# A helical minibinder against profilin

Profilin is a small actin-binding protein. The site considered here lay across its N-terminal and C-terminal helices, a surface mixing aromatic, aliphatic and polar side chains.

Target sequence: MSWDSYIDNLVAQTKDASGTAHSDRACIIGLDGGAPWTTAGHANALKLQGTEGANIAKCFKSKDFSAFMAGGVHAEGLKYQFLREEDAKLVLAKKKGEGAITLQASKTAIVIAHCPEGGQQGNTNKGVSVIAEYLESLGM

Starting binder, 68 residues: QELRPMTEAEIEAELERMRREAAASGDRDKEMIAMEFHFQLFLYRRNGGRMTPRLQREANELIRLARQ

Structure prediction before any mutation:
């Protein structure tokens, strides 16, 4: 089973009233170890590199975000500056010139989306929350 | 062009039947179609909505595709 169609669903859920999507890339990884649920082959795939997925999963699994606070959130070979964490489930980060990323955990996964520079991260957050909450509704 | 409205209960019954058939056959494409439809119902309920003509058409199309 491939979760790649949920990248499309996420992007659609970030659209504002004019129809502009506020996420260009997304992925889903497993909470235990950061194994990919979505593939790098999807046109809108957010492509984690090296140990980035495992490092992200470790923070969410342990509910200890100090590594993000000290060293940022690493995604696609870039370092995003940590902005805040909410409820041990949501992390927001930004990088000047690159945009923002939003990460939200469900029971078994982490949904990750990029908001391009100049986009509205609030819309990105909505799309991420819809997918993560859907997984929660399934017990995932 | 003649659309027969399906109630939410009828749509859920058809979804359950599709899931049973997919499980029996191991057809992952049918499982993905049923999961996508389930997601659309989740969005509909999350928005406090009523069954709309658009959701009805999407449900009918997903059911048609699952039966190919």
């Amino acid at each position: 089973m491939s979760w790649d169609s949920y990248i499309d669903n996420l992007v659609a859920q970030t659209k504002d009233a004019s129809g502009t999507a506020h996420s260009d890339r997304a992925c889903i990884i497993g909470l235990d170890g950061g194994a990919p649920w979505t593939t790098a082959g999807h046109a809108n795939a957010l492509k984690l590199q090296g140990t980035e997925g495992a490092n992200i999963a470790k923070c969410f699994k342990s509910k200890d975000f100090s590594a993000f606070m000290a060293g940022g959130v690493h995604a696609e070979g870039l370092k995003y500056q940590f902005l805040r964490e909410e409820d041990a489930k949501l992390v927001l980060a930004k990088k000047k010139g690159e945009g923002a990323i939003t990460l939200q955990a469900s029971k078994t996964a982490i949904v990750i989306a990029h908001c391009p520079e100049g986009g509205q991260q609030g819309n990105t957050n909505k799309g991420v929350s819809v997918i993560a909450e859907y997984l929660e509704s399934l017990g995932m | 062009q003649e659309l027969r409205p399906m109630t939410e209960a009828e749509i859920e019954a058809e979804l359950e039947r599709m899931r049973r058939e997919a499980a029996a056959s191991g057809d992952r494409d049918k499982e993905m179609i049923a999961m996508e439809f389930h997601f659309q119902l989740f969005l509909y309920r999350r928005n406090g909505g009523r069954m709309t003509p658009r959701l009805q058409r999407e449900a009918n199309e997903l059911i048609r595709l699952a039966r190919q």

All structures were predicted, and the effect of each sequence change was judged by computation rather than measured. The binder met profilin through its second helix. Each mutant was built on the working design, the best so far, and compared with it. Replacements always refer to binder residues.

## Along the binding helix

The first mutant, M32V/L43M, changed residues that lay against profilin's M1 and Q13, respectively. Predicted binding was reduced, and the complex could not be modelled reliably. Valine is shorter than methionine and less comfortable in a helix, but either replacement could have been responsible.

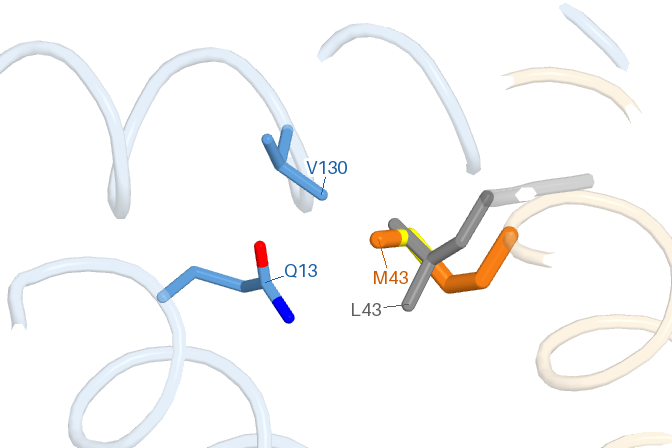
L43M near profilin's Q13 and V130, with the old side chain gray, the new one orange and target residues blue. Only one of the repeated predictions is pictured each time, with dashes for its possible hydrogen bonds; the text follows the consensus of the predictions, so the two can differ.

F42L/R46I altered the ring resting on the target's E133, Y134 and S137, and the arginine that touched V130 and formed a salt bridge with E133. The modelled interaction got weaker, with no dependable placement of the binder. Lost aromatic surface and lost charge were both plausible causes.

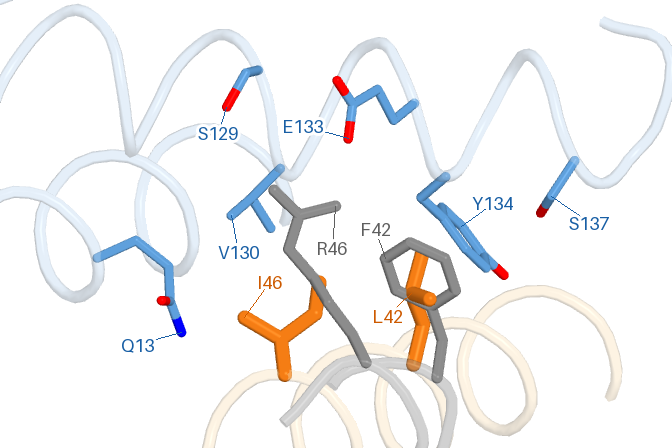
F42L/R46I beside profilin's V130, E133, Y134 and S137.

In E31N/E36D/H38I/F42L, the F42 replacement was joined by changes to E31, which grazed profilin's M1, and to E36 and H38, hydrogen-bonded to its N9 and Y134. The set was expected to hurt. Its geometry was too uncertain to single out a cause.

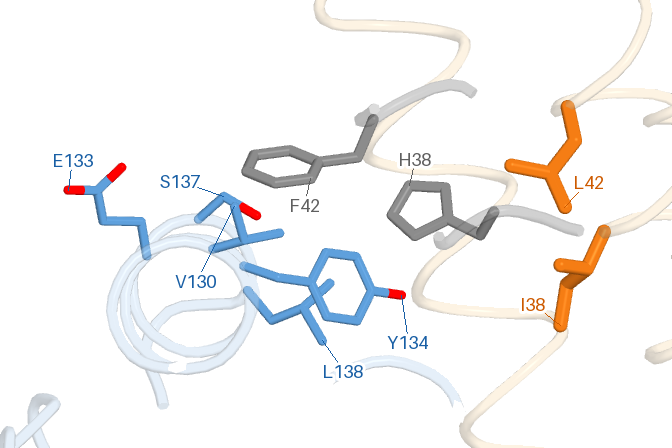
F42L and H38I, overlaid on the earlier pose, near profilin's E133, Y134 and L138.

R28H/M32I/L43N/R46F touched both ends of the interface: R28 brushed the target's M1 and M32 lay against it, while L43 met Q13 and R46 paired with E133. This was expected to be a weaker binder, and its position was unresolved. Phenylalanine cannot form a salt bridge, one of several possible costs.

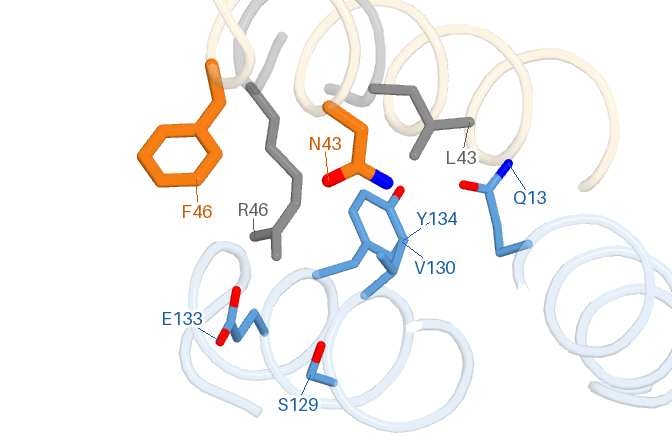
R46F and L43N, overlaid on the earlier pose, near profilin's Q13, V130 and E133.

## The aromatic center and the E133 edge

Binder F39 sat among profilin's Y6, N9, V130, I131 and Y134. F39Y/F42L/L43M/R46H changed it along with the residues facing Y134, Q13 and E133. The combination was predicted to impair binding and gave no trustworthy complex. A hydroxyl may be awkward in that largely nonpolar pocket, though it was not tested alone.

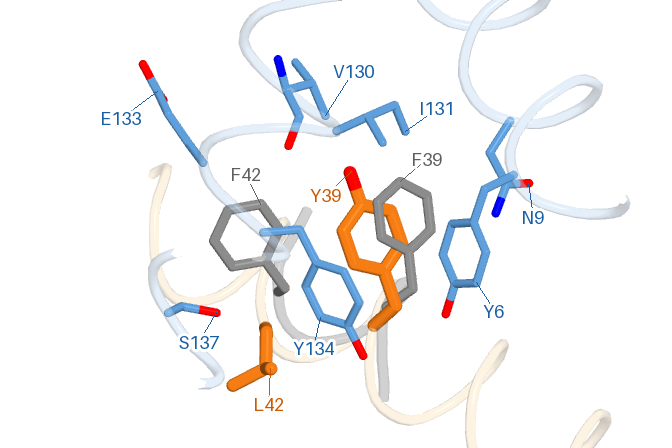
F39Y and F42L, overlaid on the earlier pose, among profilin's Y6, I131, E133 and Y134.

R46A by itself trimmed away the side chain that reached the target's V130 and E133. Predicted binding was reduced, and the binder had no well-defined position. The starting interface apparently relied on that side chain's charge, its bulk or both.

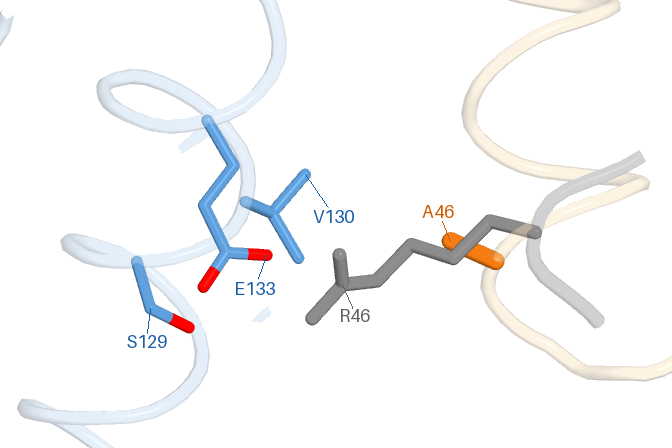
R46A opposite profilin's S129, V130 and E133.

D29E lengthened an acidic residue that had no consistent contact with profilin. Predicted binding was essentially unchanged. The glutamate found no steady partner either, and the starting sequence remained the working design.

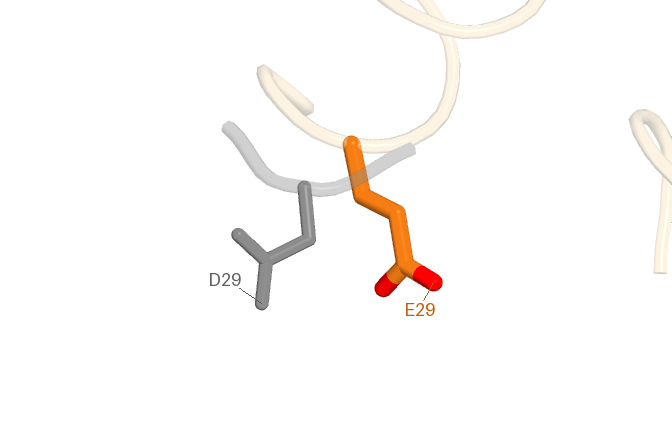
D29E, with no target residue close enough to be drawn.

M35A/F39W/F42E/L43N replaced the methionine lying on profilin's W3 and Y6, both central phenylalanines, and the leucine against Q13. The modelled interaction got weaker, and no clear binding mode emerged. Much of the hydrophobic face had been shortened or made polar, with a new acid potentially close to the target's E133.

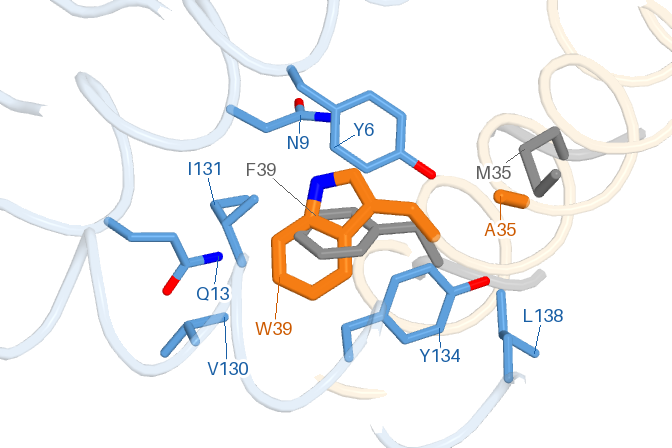
F39W and M35A near profilin's Y6, V130, I131 and Y134.

L43Y/R46E put a ring at the position facing profilin's Q13 and reversed the charge paired with E133. It was expected to hurt, and the docking was uncertain. Repulsion between the glutamates was a reasonable guess, although the tyrosine could also have contributed.

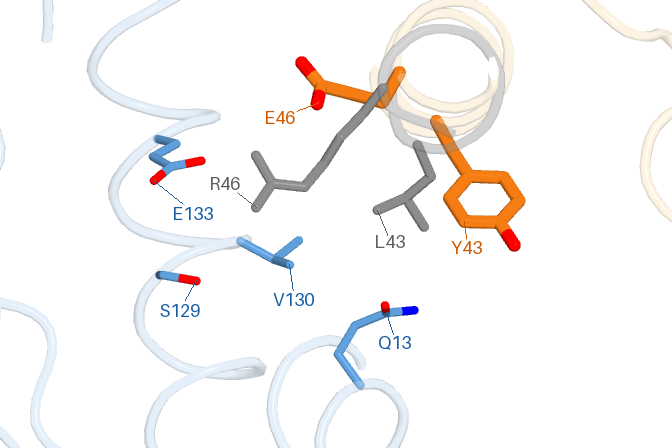
R46E and L43Y, overlaid on the earlier pose, near profilin's Q13, V130 and E133.

R28A/E31D/H38D/F42R changed two residues at the fringe of the target's M1 and two that lay against Y134. Predicted binding was reduced, without a credible structure. Charged side chains may have made poor substitutes for the rings around that tyrosine.

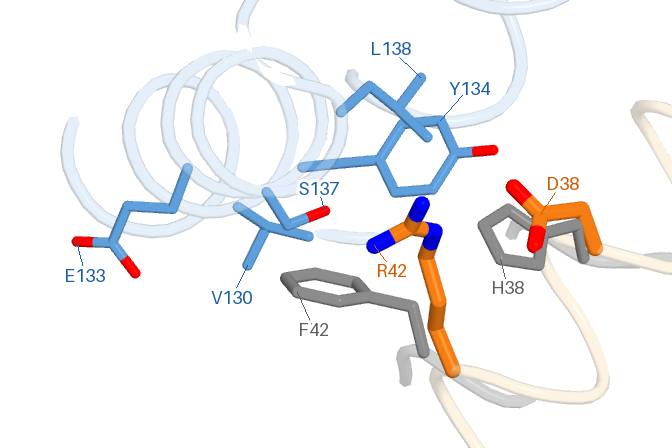
F42R and H38D, overlaid on the earlier pose, around profilin's Y134, with E133 and S137 nearby.

H38N/F39V/L43E/R46L replaced the histidine bonded to profilin's Y134, the central phenylalanine, and the partners of Q13 and E133. This mutant was expected to be a weaker binder. It could not be placed with confidence, and an underfilled pocket at F39 was only one candidate explanation.

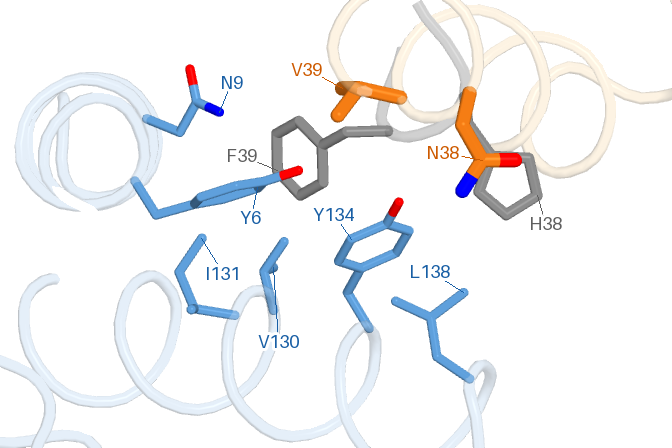
F39V and H38N, overlaid on the earlier pose, near profilin's Y6, I131 and Y134.

M35R/F39Y added a charge where methionine met the target's W3 and Y6, and a hydroxyl in the central pocket. The pair was predicted to impair binding, leaving the arrangement in doubt. Burying polar groups without partners would be costly at either position.

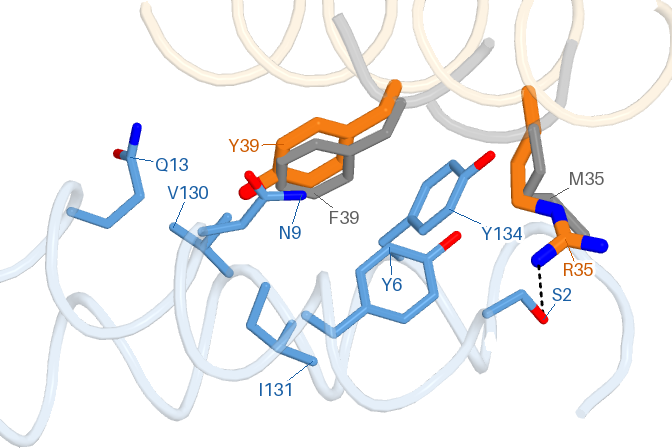
F39Y and M35R near profilin's S2, Y6, I131 and Y134.

H38W/F39W enlarged neighboring rings that both touched profilin's Y134. The modelled interaction got weaker. Crowding was possible, but there was no reliable structure in which to check it.

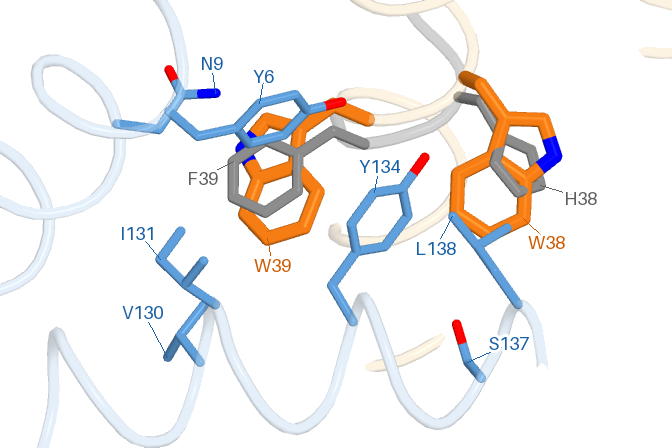
F39W and H38W, overlaid on the earlier pose, near profilin's Y6, Y134 and L138.

## Profilin's N-terminus and the neighboring helices

E36Y exchanged the glutamate hydrogen-bonded to the target's N9 for an aromatic residue. Predicted binding was greatly improved, and this became the working design. The tyrosine lay against profilin's M1, S5 and Y6, while binder M32 gained contacts with S2 and W3, and I33 with M1. Covering this patch with a ring was apparently worth more than an exposed hydrogen bond.

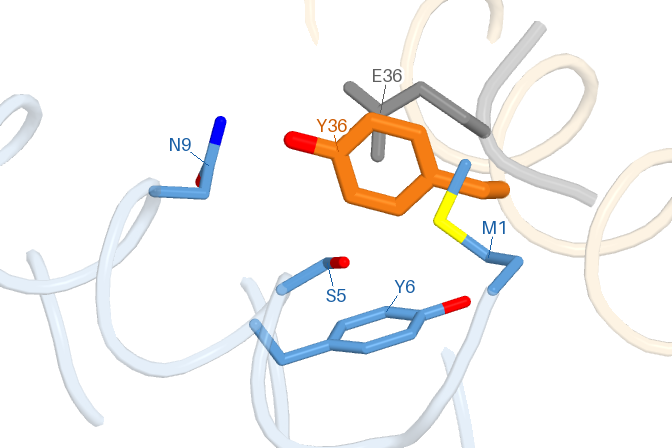
E36Y beside profilin's M1, S5, Y6 and N9.

Q40M/R46H changed a glutamine that skimmed profilin's N9 and the arginine still paired with E133. The modelled interaction got much stronger, and both replacements were carried forward. M40 only grazed N9 and H46 only grazed E133, but binder Y36 gained a hydrogen bond to the backbone of S5. These contacts did not readily explain so large a gain, and neither replacement could be credited alone. The salt bridge was evidently dispensable in this background.

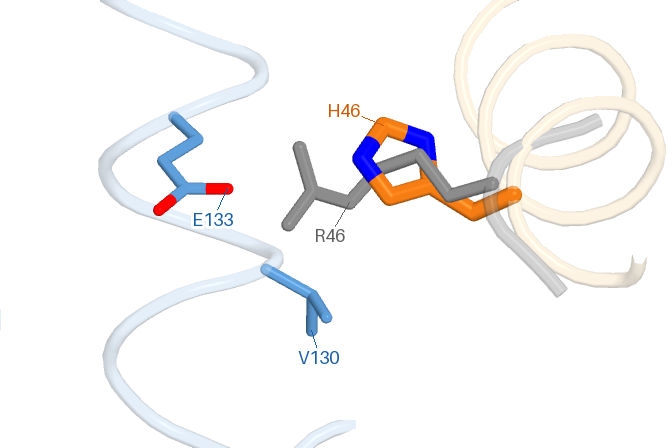
R46H opposite profilin's V130 and E133.

Y36E removed the ring from the target's M1, S5 and Y6, together with its backbone hydrogen bond. It was expected to hurt badly. The glutamate bonded to S5, and contacts shifted elsewhere: binder M35 left Y134, L43 moved from V130 to Q13, F39 reached V130, and R54 bonded to N9. Polar contacts again seemed a poor exchange for the ring's coverage.

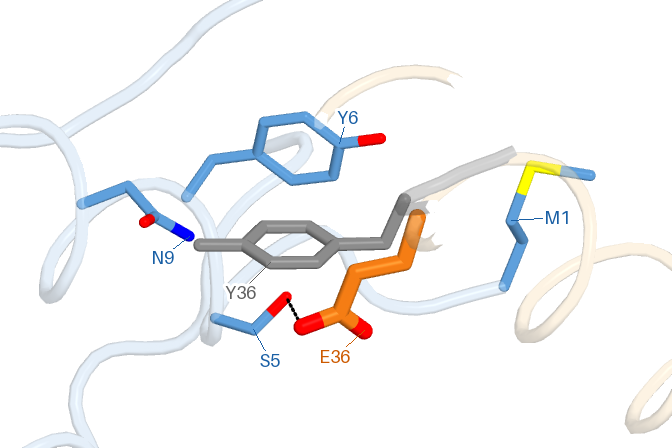
Y36E beside profilin's M1, S5, Y6 and N9.

F39M put a flexible chain in place of the ring then lodged among profilin's Y6, N9, I131 and Y134. Predicted binding was sharply reduced, and the complex lost its defined arrangement. Since methionine is also hydrophobic, the pocket probably needed the shape and rigidity of the phenyl ring.

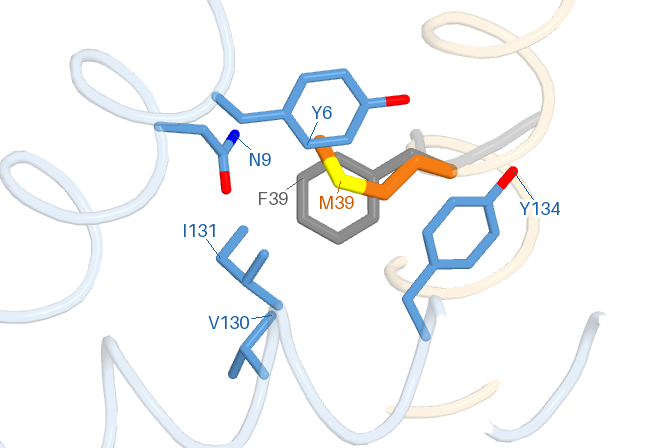
F39M among profilin's Y6, N9, V130, I131 and Y134.

I11L/D29E/H38G/H46R combined a first-helix change away from the interface with changes to D29, now brushing profilin's M1, H38, lying against and bonded to Y134, and H46, just within reach of E133. The set was expected to help and became the working design. L11 stayed clear of the target. E29, previously without effect, lay against M1 and hydrogen-bonded to its backbone, while R46 regained V130 and the E133 salt bridge. G38 hardly reached Y134, but binder F39 gained a backbone hydrogen bond to that tyrosine and a contact with V130. Removing the histidine may have let the helix sit closer, though no replacement was isolated here.

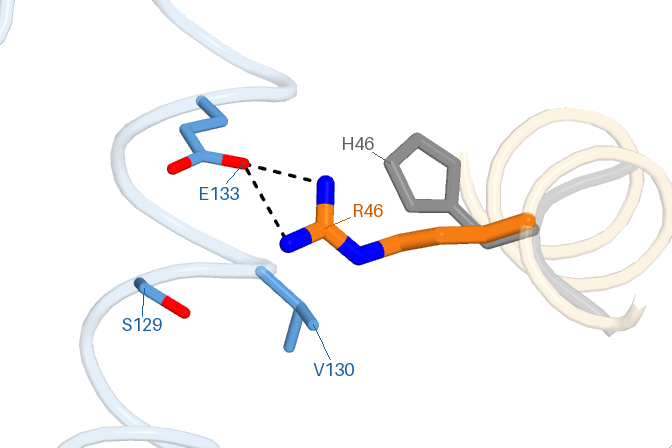
H46R opposite profilin's S129, V130 and E133.

## What profilin asks of a binder

That mutant was the best overall. It carried I11L/D29E/E36Y/H38G/Q40M relative to the start, had a confidently modelled interface, and was expected to be a far stronger binder.

Final sequence: QELRPMTEAELEAELERMRREAAASGDREKEMIAMYFGFMLFLYRRNGGRMTPRLQREANELIRLARQ

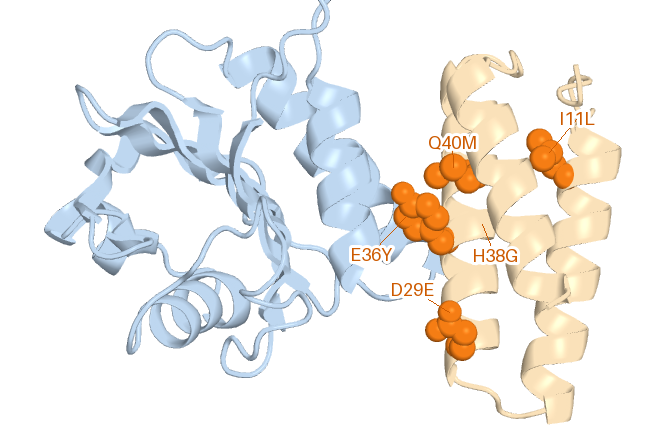
The final complex, with profilin pale blue, the binder pale orange and side chains that differ from the start as orange spheres.

The predictions favored a largely hydrophobic helical face with two aromatic anchors, each supported by single replacements: tyrosine at binder position 36, covering profilin's M1, S5 and Y6, and phenylalanine at 39, between Y6, V130, I131 and Y134. Nonpolar residues surrounded them, though their individual importance was less certain. Binder M32 and I33 covered the target's M1, M35 spanned W3, Y134, L138 and M140, F42 rested on E133 and Y134, and L43 met V130.

At the edges, the best model used glutamate at 29 to reach profilin's N-terminus and arginine at 46 to pair with E133. Histidine at 46 was also workable alongside Y36 and M40, and position 38 could do without a side chain in the final combination. The predictions argued against glutamate at 36, methionine at 39 and alanine at 46 and, more tentatively, against adding charge or extra bulk to the hydrophobic center.